# Helices against a cupredoxin-like sheet

The binder covered a surface of strands and neighbouring loops on an EfeO-type cupredoxin-like domain-containing protein from Gammaproteobacteria. That surface mixed charged side chains, small hydrophobic patches and accessible backbone.

Target sequence: MKKMPLLIALLTCSLFDAHAAMDHSGHRGNGNAAMGGASCVRPQLSKMQPAHLSTVAPGSAFSFVVSNLDDPEQVSVQIKKQDVDVVSEFKDPFYVVKGKIPDSLHNTAARVDVKIDSKIPSCRAADGWLLKISEN

Starting binder, 89 residues: MEEDLIEEMIDYLEDLLRRNQRKDGLSKVSMERIWDIFESLARQGLISEKGEEYLKELLRRGIIEEALKVLIEILKDILEKMRKKKKQQ

Backbone model:
Amino acid sequence: MKKMPLLIALLTCSLFDAHAAMDHSGHRGNGNAAMGGASCVRPQLSKMQPAHLSTVAPGSAFSFVVSNLDDPEQVSVQIKKQDVDVVSEFKDPFYVVKGKIPDSLHNTAARVDVKIDSKIPSCRAADGWLLKISEN
Amino acid sequence: MEEDLIEEMIDYLEDLLRRNQRKDGLSKVSMERIWDIFESLARQGLISEKGEEYLKELLRRGIIEEALKVLIEILKDILEKMRKKKKQQ
Repeated sequence: MKKMPLLIALLTCSLFDAHAAMDHSGHRGNGNAAMGGASCVRPQLSKMQPAHLSTVAPGSAFSFVVSNLDDPEQVSVQIKKQDVDVVSEFKDPFYVVKGKIPDSLHNTAARVDVKIDSKIPSCRAADGWLLKISEN
Repeated sequence: MEEDLIEEMIDYLEDLLRRNQRKDGLSKVSMERIWDIFESLARQGLISEKGEEYLKELLRRGIIEEALKVLIEILKDILEKMRKKKKQQ
């Protein structure tokens, strides 16, 4: 048995395997079945920070929210065509994605480009916003 | 920086134009970004009064392909003027 709480029933821990769970944070909300459903609700970006057309320093944090995302590994981000590492945190029912503007960008403008890749065309998305990056 | 920003605006809007022409649809966020760029340029006095009225009407009516084309052309004109000023220095 897998997940039964130890605190309540020691004997039943080994009897329950299951339905508790999902490994981790559980439910990415894979509401649409894979190819059999042939569709999903398209992922949408929102809450981009820093705000569009604002000015920020090199190395500043950025973040955005993605709804209807079934696999956070589908998310990729480029800033001024440089790949940027991001960390995704599930905050049911959406993901918060965070990263850092490259320290190498100074006194320039840059687009934050977000792509959400999927084998299902209707589940793909791409959005972005513009930032000014100060000297220091 | 301002020249770089105009260049990034052009690149972004050209991407949106290509997506719109492929009939991929534009997200609500993308539509907001187009409005934000338009309003930024208008607030700075970089669009003529007639151009501003025309673009506003196109955006309100959802004539997005034409709005994008007009906005891109305005930005290219702004960029060219900026480059001519640099040559005179």

All structures and binding effects here came from computation, not experiment. The binder's helix 1 ran from target N107 and K132, past R111, to A126, while helix 2 lay against target M48, H52 and D127. Each round edited the binder and was compared with the parent sequence, the best design up to that point.

## Helix 1 and the target strands

Round 1 made Y12->N, and predicted affinity decreased sharply. In the middle of helix 1, the tyrosine had rested on target R111 and hydrogen-bonded to the backbone of target G128. Asparagine still touched the arginine but lost the bond, probably because it was too short to span the gap.

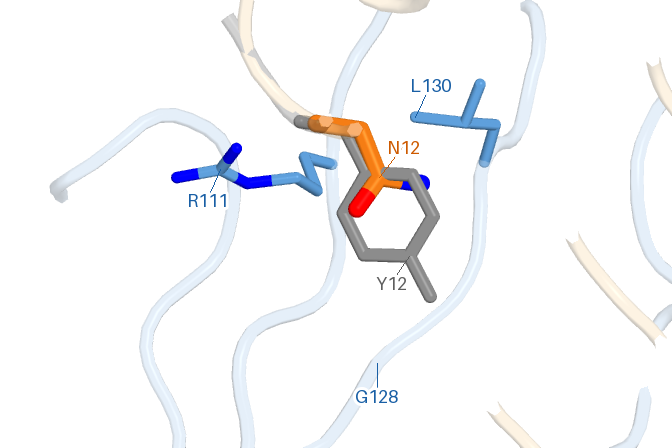
Y12->N near target R111, G128 and L130, with the old side chain gray, the new one orange and target residues blue. The close-ups each come from a single predicted structure, whose polar contacts are dashed; only those that persist from model to model count as bonds in the text.

With E2->N in round 2, the design ranked worse. The glutamate had only grazed target K132, and asparagine made no lasting contact. Binder M1 also left target N107, T108 and K132. A weak attraction to the lysine may have been lost, though so faint a contact explained little.

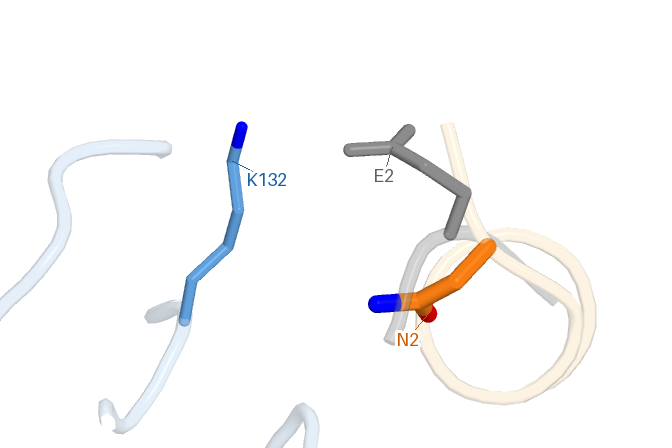
E2->N beside target K132.

Round 3, R19->N, lowered predicted affinity. Late in helix 1, arginine had lain against target A126 and hydrogen-bonded to its backbone. The shorter asparagine hardly reached it, and binder D11 lost its salt bridge to target R111, suggesting that the long side chain helped seat the helix.

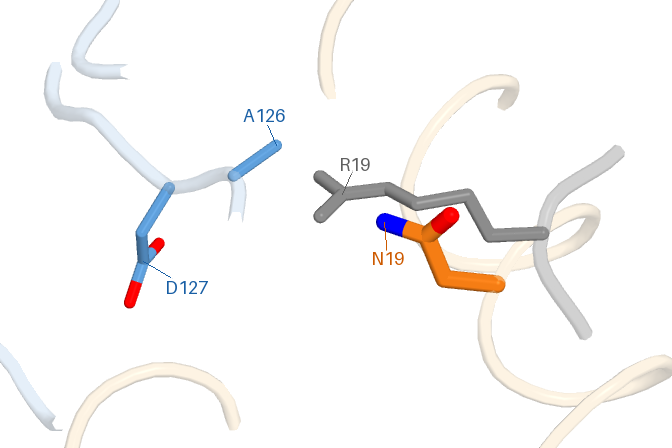
R19->N near target A126 and D127.

Round 4 combined D11->L + Y12->F + I37->L and ranked far worse. Leucine 11 replaced the salt bridge to target R111 with packing. Phenylalanine lay on target R111, G128 and L130 but, lacking a hydroxyl, made no backbone bond. Position 37 in helix 2 stayed peripheral. The pose shifted, and the lost polar contacts were plausible causes, though no edit was isolated.

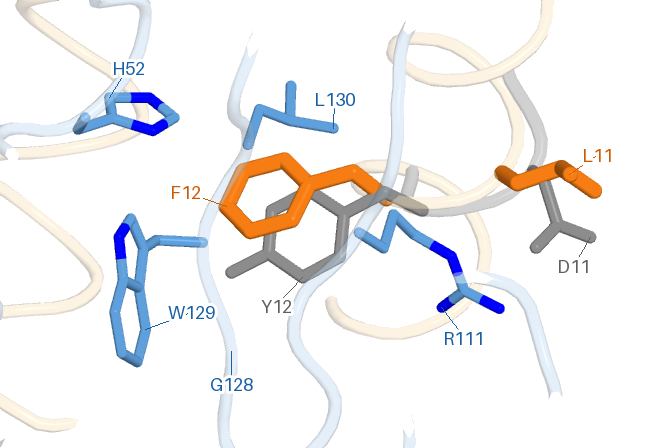
Y12->F + D11->L with target R111, G128 and L130.

## Helix 2 and the H52 patch

After F38->H in round 5, predicted affinity decreased. Neither side chain at this helix 2 position held a contact with the target, so the interface offered no clear explanation. The more polar histidine may have disturbed the binder's own packing.

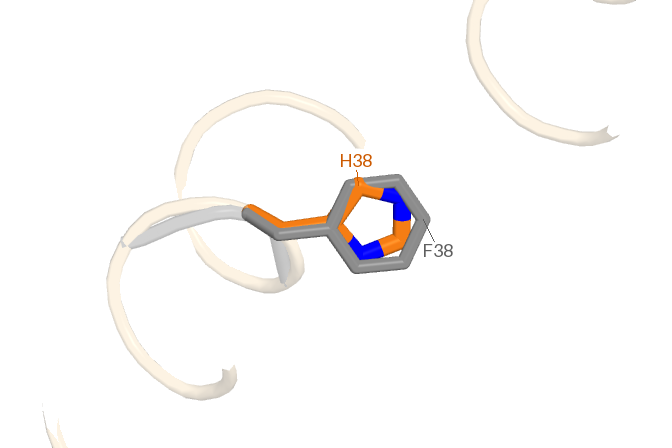
F38->H, with the old binder overlaid on the new pose and no target residue close enough to draw.

Round 6, D15->S + S27->N + R33->M, ranked far worse. In the loop before helix 2, N27 kept the hydrogen bond to target D127. Methionine 33 still lay on target H52 and W129 and added a backbone hydrogen bond with that histidine. Serine 15, however, gave up helix 1's salt bridge from that position to target R111, the likeliest cost among the three edits.

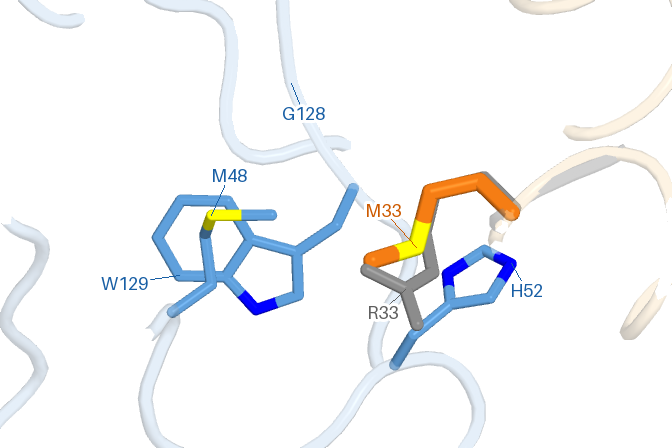
R33->M near target M48, H52 and W129, with the old binder overlaid on the new pose.

R33->Q alone, in round 7, left predicted affinity essentially unchanged and was not kept. Glutamine preserved the packing on target H52 and W129 and made backbone hydrogen bonds involving target H52 and G128, while binder V29 slipped off target D127. A positive charge appeared unnecessary here.

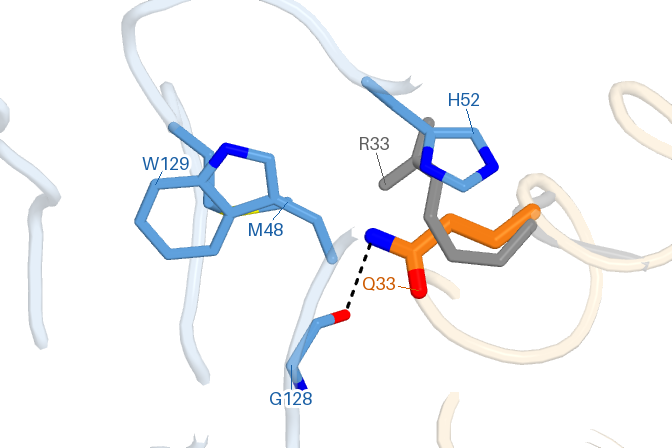
R33->Q near target H52, G128 and W129, with the old binder overlaid on the new pose.

## Along the length of helix 1

In round 8, L5->H ranked far worse. Leucine, early in helix 1, had nestled against target A109 and K132. The variant could not be placed reliably on the target, so its contacts were unknown. A polar ring probably suited this largely nonpolar contact poorly.

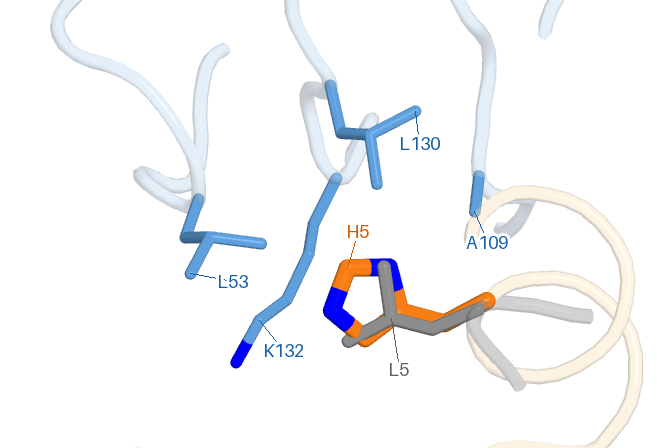
L5->H overlaid on the earlier pose, near target L53, A109, L130 and K132.

Predicted affinity decreased with R19->P in round 9. Proline lost touch with target A126, binder D11 and Y12 lost their salt bridge and packing with target R111, and binder S27 released target D127. New salt bridges, from binder D24 to target R42 and binder R33 to target D127, did not compensate. Like asparagine, proline lacked reach, and it may also have distorted the helix.

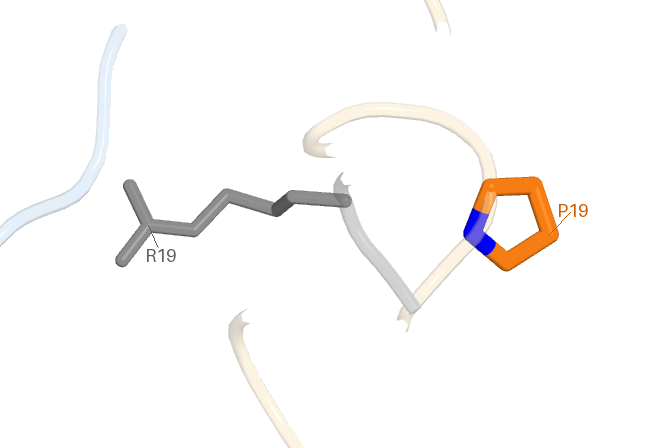
R19->P, with the old binder overlaid on the new pose and no target residue within drawing range.

Round 10 brought E2->K + Y12->F + D15->N and a large decrease in predicted affinity. Lysine 2 gained a hydrogen bond to target N107 as the pose moved. Phenylalanine again lacked the bond to target G128, and neutral N15 only brushed target R111. These losses echoed earlier rounds, but their shares could not be separated.

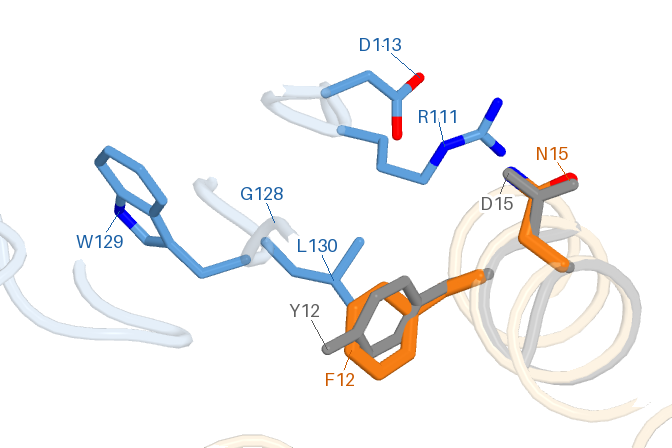
Y12->F + D15->N near target R111, D113 and G128, with the old binder overlaid on the new pose.

## Around L53 and the connecting loop

Round 11 made S40->T, which ranked better and became the parent sequence. Threonine added a methyl group to helix 2 but, like serine, only skimmed target L53. The binder shifted, bringing its L5 onto target L53 and its D4 against target T108 and the A109 backbone. The gain may have come from this reseating. Binder M1 lost its contacts with target N107, T108 and K132, so these appeared dispensable.

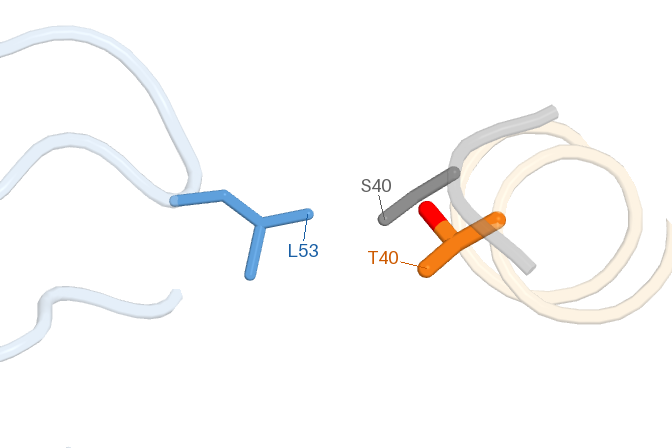
S40->T beside target L53.

Round 12, R19->K + D36->E + L59->V, ranked far worse. Lysine kept the bond to the target A126 backbone, E36 still lay on target H52, and V59 in helix 3 only grazed target M22. The edited sites explained little. In the shifted pose, however, binder L5 left target L53, and binder D11 lost a salt bridge that the parent had formed with target K81.

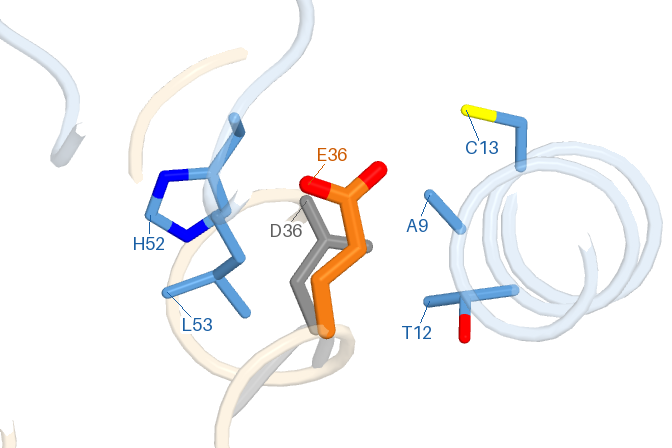
D36->E near target H52 and L53, with the old binder overlaid on the new pose.

Predicted affinity fell steeply in round 13 with D11->E + D36->E + Q44->D. Aspartate 11 had paired with both target K81 and R111, whereas the longer glutamate held only the lysine. Binder E36 stayed on target H52, and binder position 44, in helix 2, remained out of contact. The pose moved, and binder L5 again left target L53. D36->E was shared with the previous round but never tested alone.

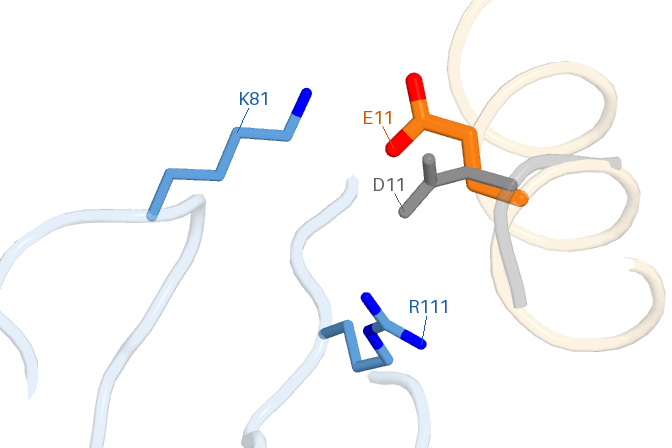
D11->E with target K81 and R111.

Round 14 introduced K23->G + G25->E + Q44->A, and predicted affinity increased, making this the parent sequence. None of these positions, two in the loop and one in helix 2, held a target contact before or after. The pose adjusted, restoring binder M1 to target N107, T108 and K132, while binder D4 lost its bond to target A109. Altered loop shape or helix stability may have helped, but no single edit could be credited.

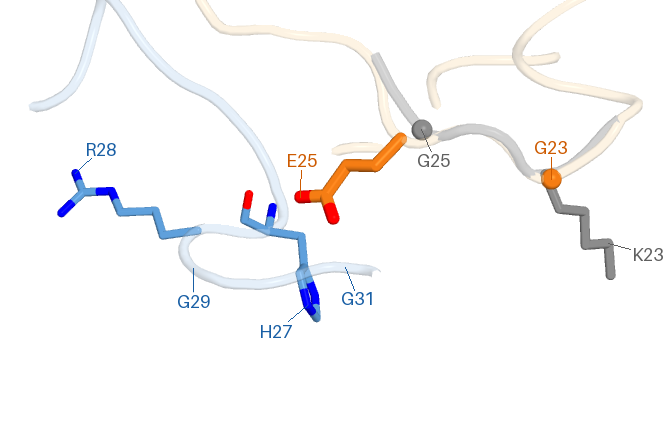
G25->E + K23->G near target H27, R28, G29 and G31, with the old binder overlaid on the new pose.

## R111 and the surrounding strands

D15->Q ranked far worse in round 15. Aspartate had formed a salt bridge with target R111 while sitting near the like-charged target D113. Glutamine removed that repulsion but scarcely touched either residue, and a new bridge from binder E8 to target R111 did not make up for it. Together with the serine and asparagine variants, this suggested that the attraction outweighed the repulsion.

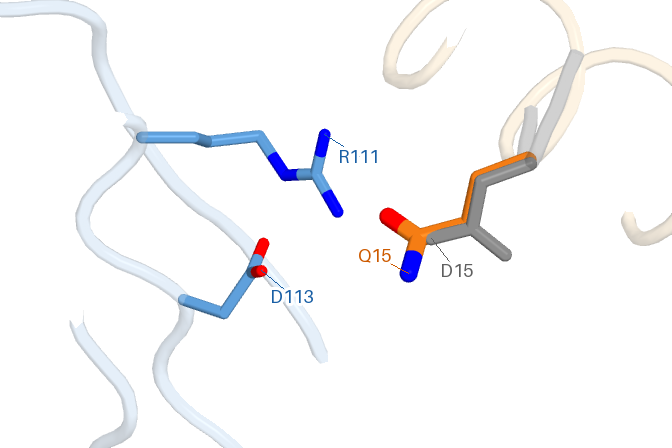
D15->Q near target R111 and D113.

Round 16 tried D4->Y, which ranked about level with the parent sequence and was not carried forward. Tyrosine traded a hydrogen bond to target T108 for broader packing across target N107, T108 and A109, and binder M1 lost its contacts. This edge seemed to accept either chemistry.

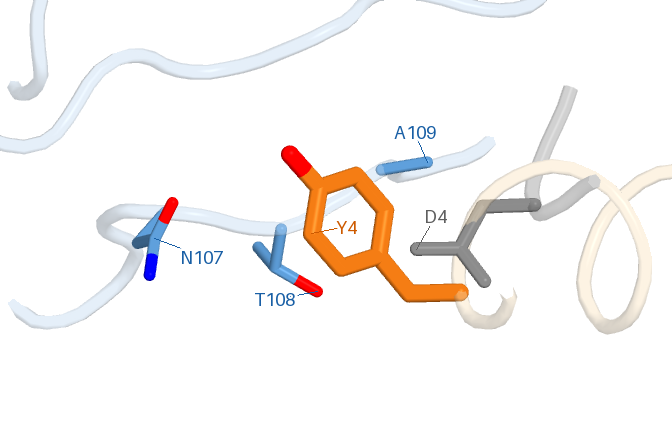
D4->Y against target N107, T108 and A109.

With L5->M + E8->Q + K28->Q in round 17, predicted affinity decreased greatly. Methionine kept target A109 but exchanged target L53 for L130 and K132 as the pose shifted. Neutral Q8 lost the salt bridge to target K80 and the packing on target A110. Binder position 28 gave up only a glancing contact with target Q44, so the helix 1 edits were the likelier causes.

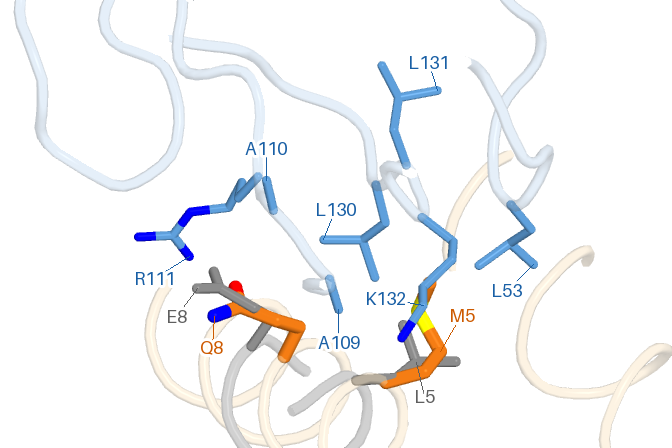
L5->M + E8->Q near target L53, A109, A110, L130 and K132.

Round 18, Y12->N + V29->D + R33->V, ranked far worse. No dependable pose emerged. Y12->N had already been costly alone. In addition, D29 put an acid where valine had packed on target M48 and the acidic D127, and V33 was probably too short to cover target H52 and W129.

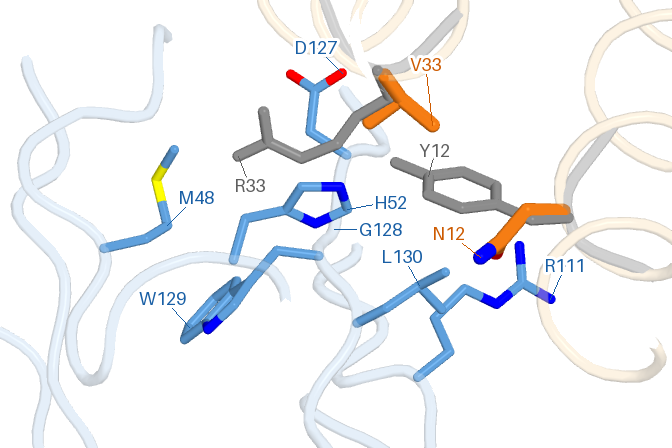
Y12->N + R33->V overlaid on the earlier pose, near target H52, R111, G128 and W129.

## The interface as a whole

The best design came from round 14 and carried K23->G + G25->E + S40->T + Q44->A. It ranked far better than the start, with a confidently predicted interface.

Final binder: MEEDLIEEMIDYLEDLLRRNQRGDELSKVSMERIWDIFETLARAGLISEKGEEYLKELLRRGIIEEALKVLIEILKDILEKMRKKKKQQ

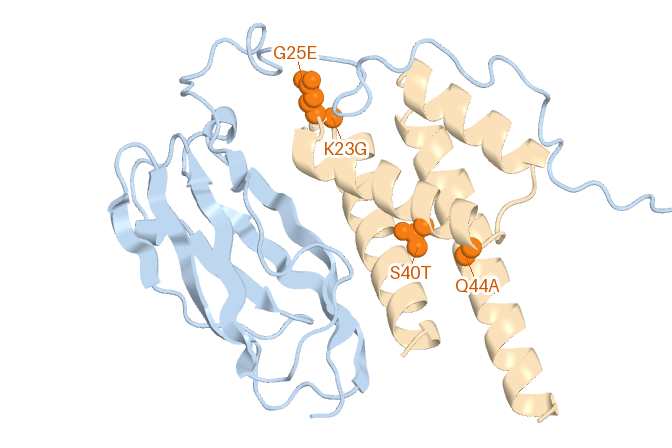
The final complex, with the target pale blue, the binder pale orange and side chains that differ from the start as orange spheres.

The predictions favored keeping helix 1's chemistry: leucine at binder position 5 against target L53 and A109, tyrosine at 12 reaching the target G128 backbone, aspartate at 15 pairing with target R111, and a long donor such as arginine at 19 for target A126. Binder E8 and D11, facing target K80, K81 and R111, also looked worth keeping, although they were only changed in combinations.

Beyond that helix, the favored design had small polar residues at binder positions 27 and 30 bonding to target D127, valine at 29 on target M48, arginine at 33 over target H52 and W129, aspartate at 36 on target H52 and threonine at 40 beside target L53. Position 33 tolerated glutamine, and position 4 tolerated tyrosine.

The predictions argued against neutralizing the acids facing the basic patch, shortening positions 12 or 19, and placing histidine at 5 or 38. The gains came from edits at the margins, which left the central side chains intact.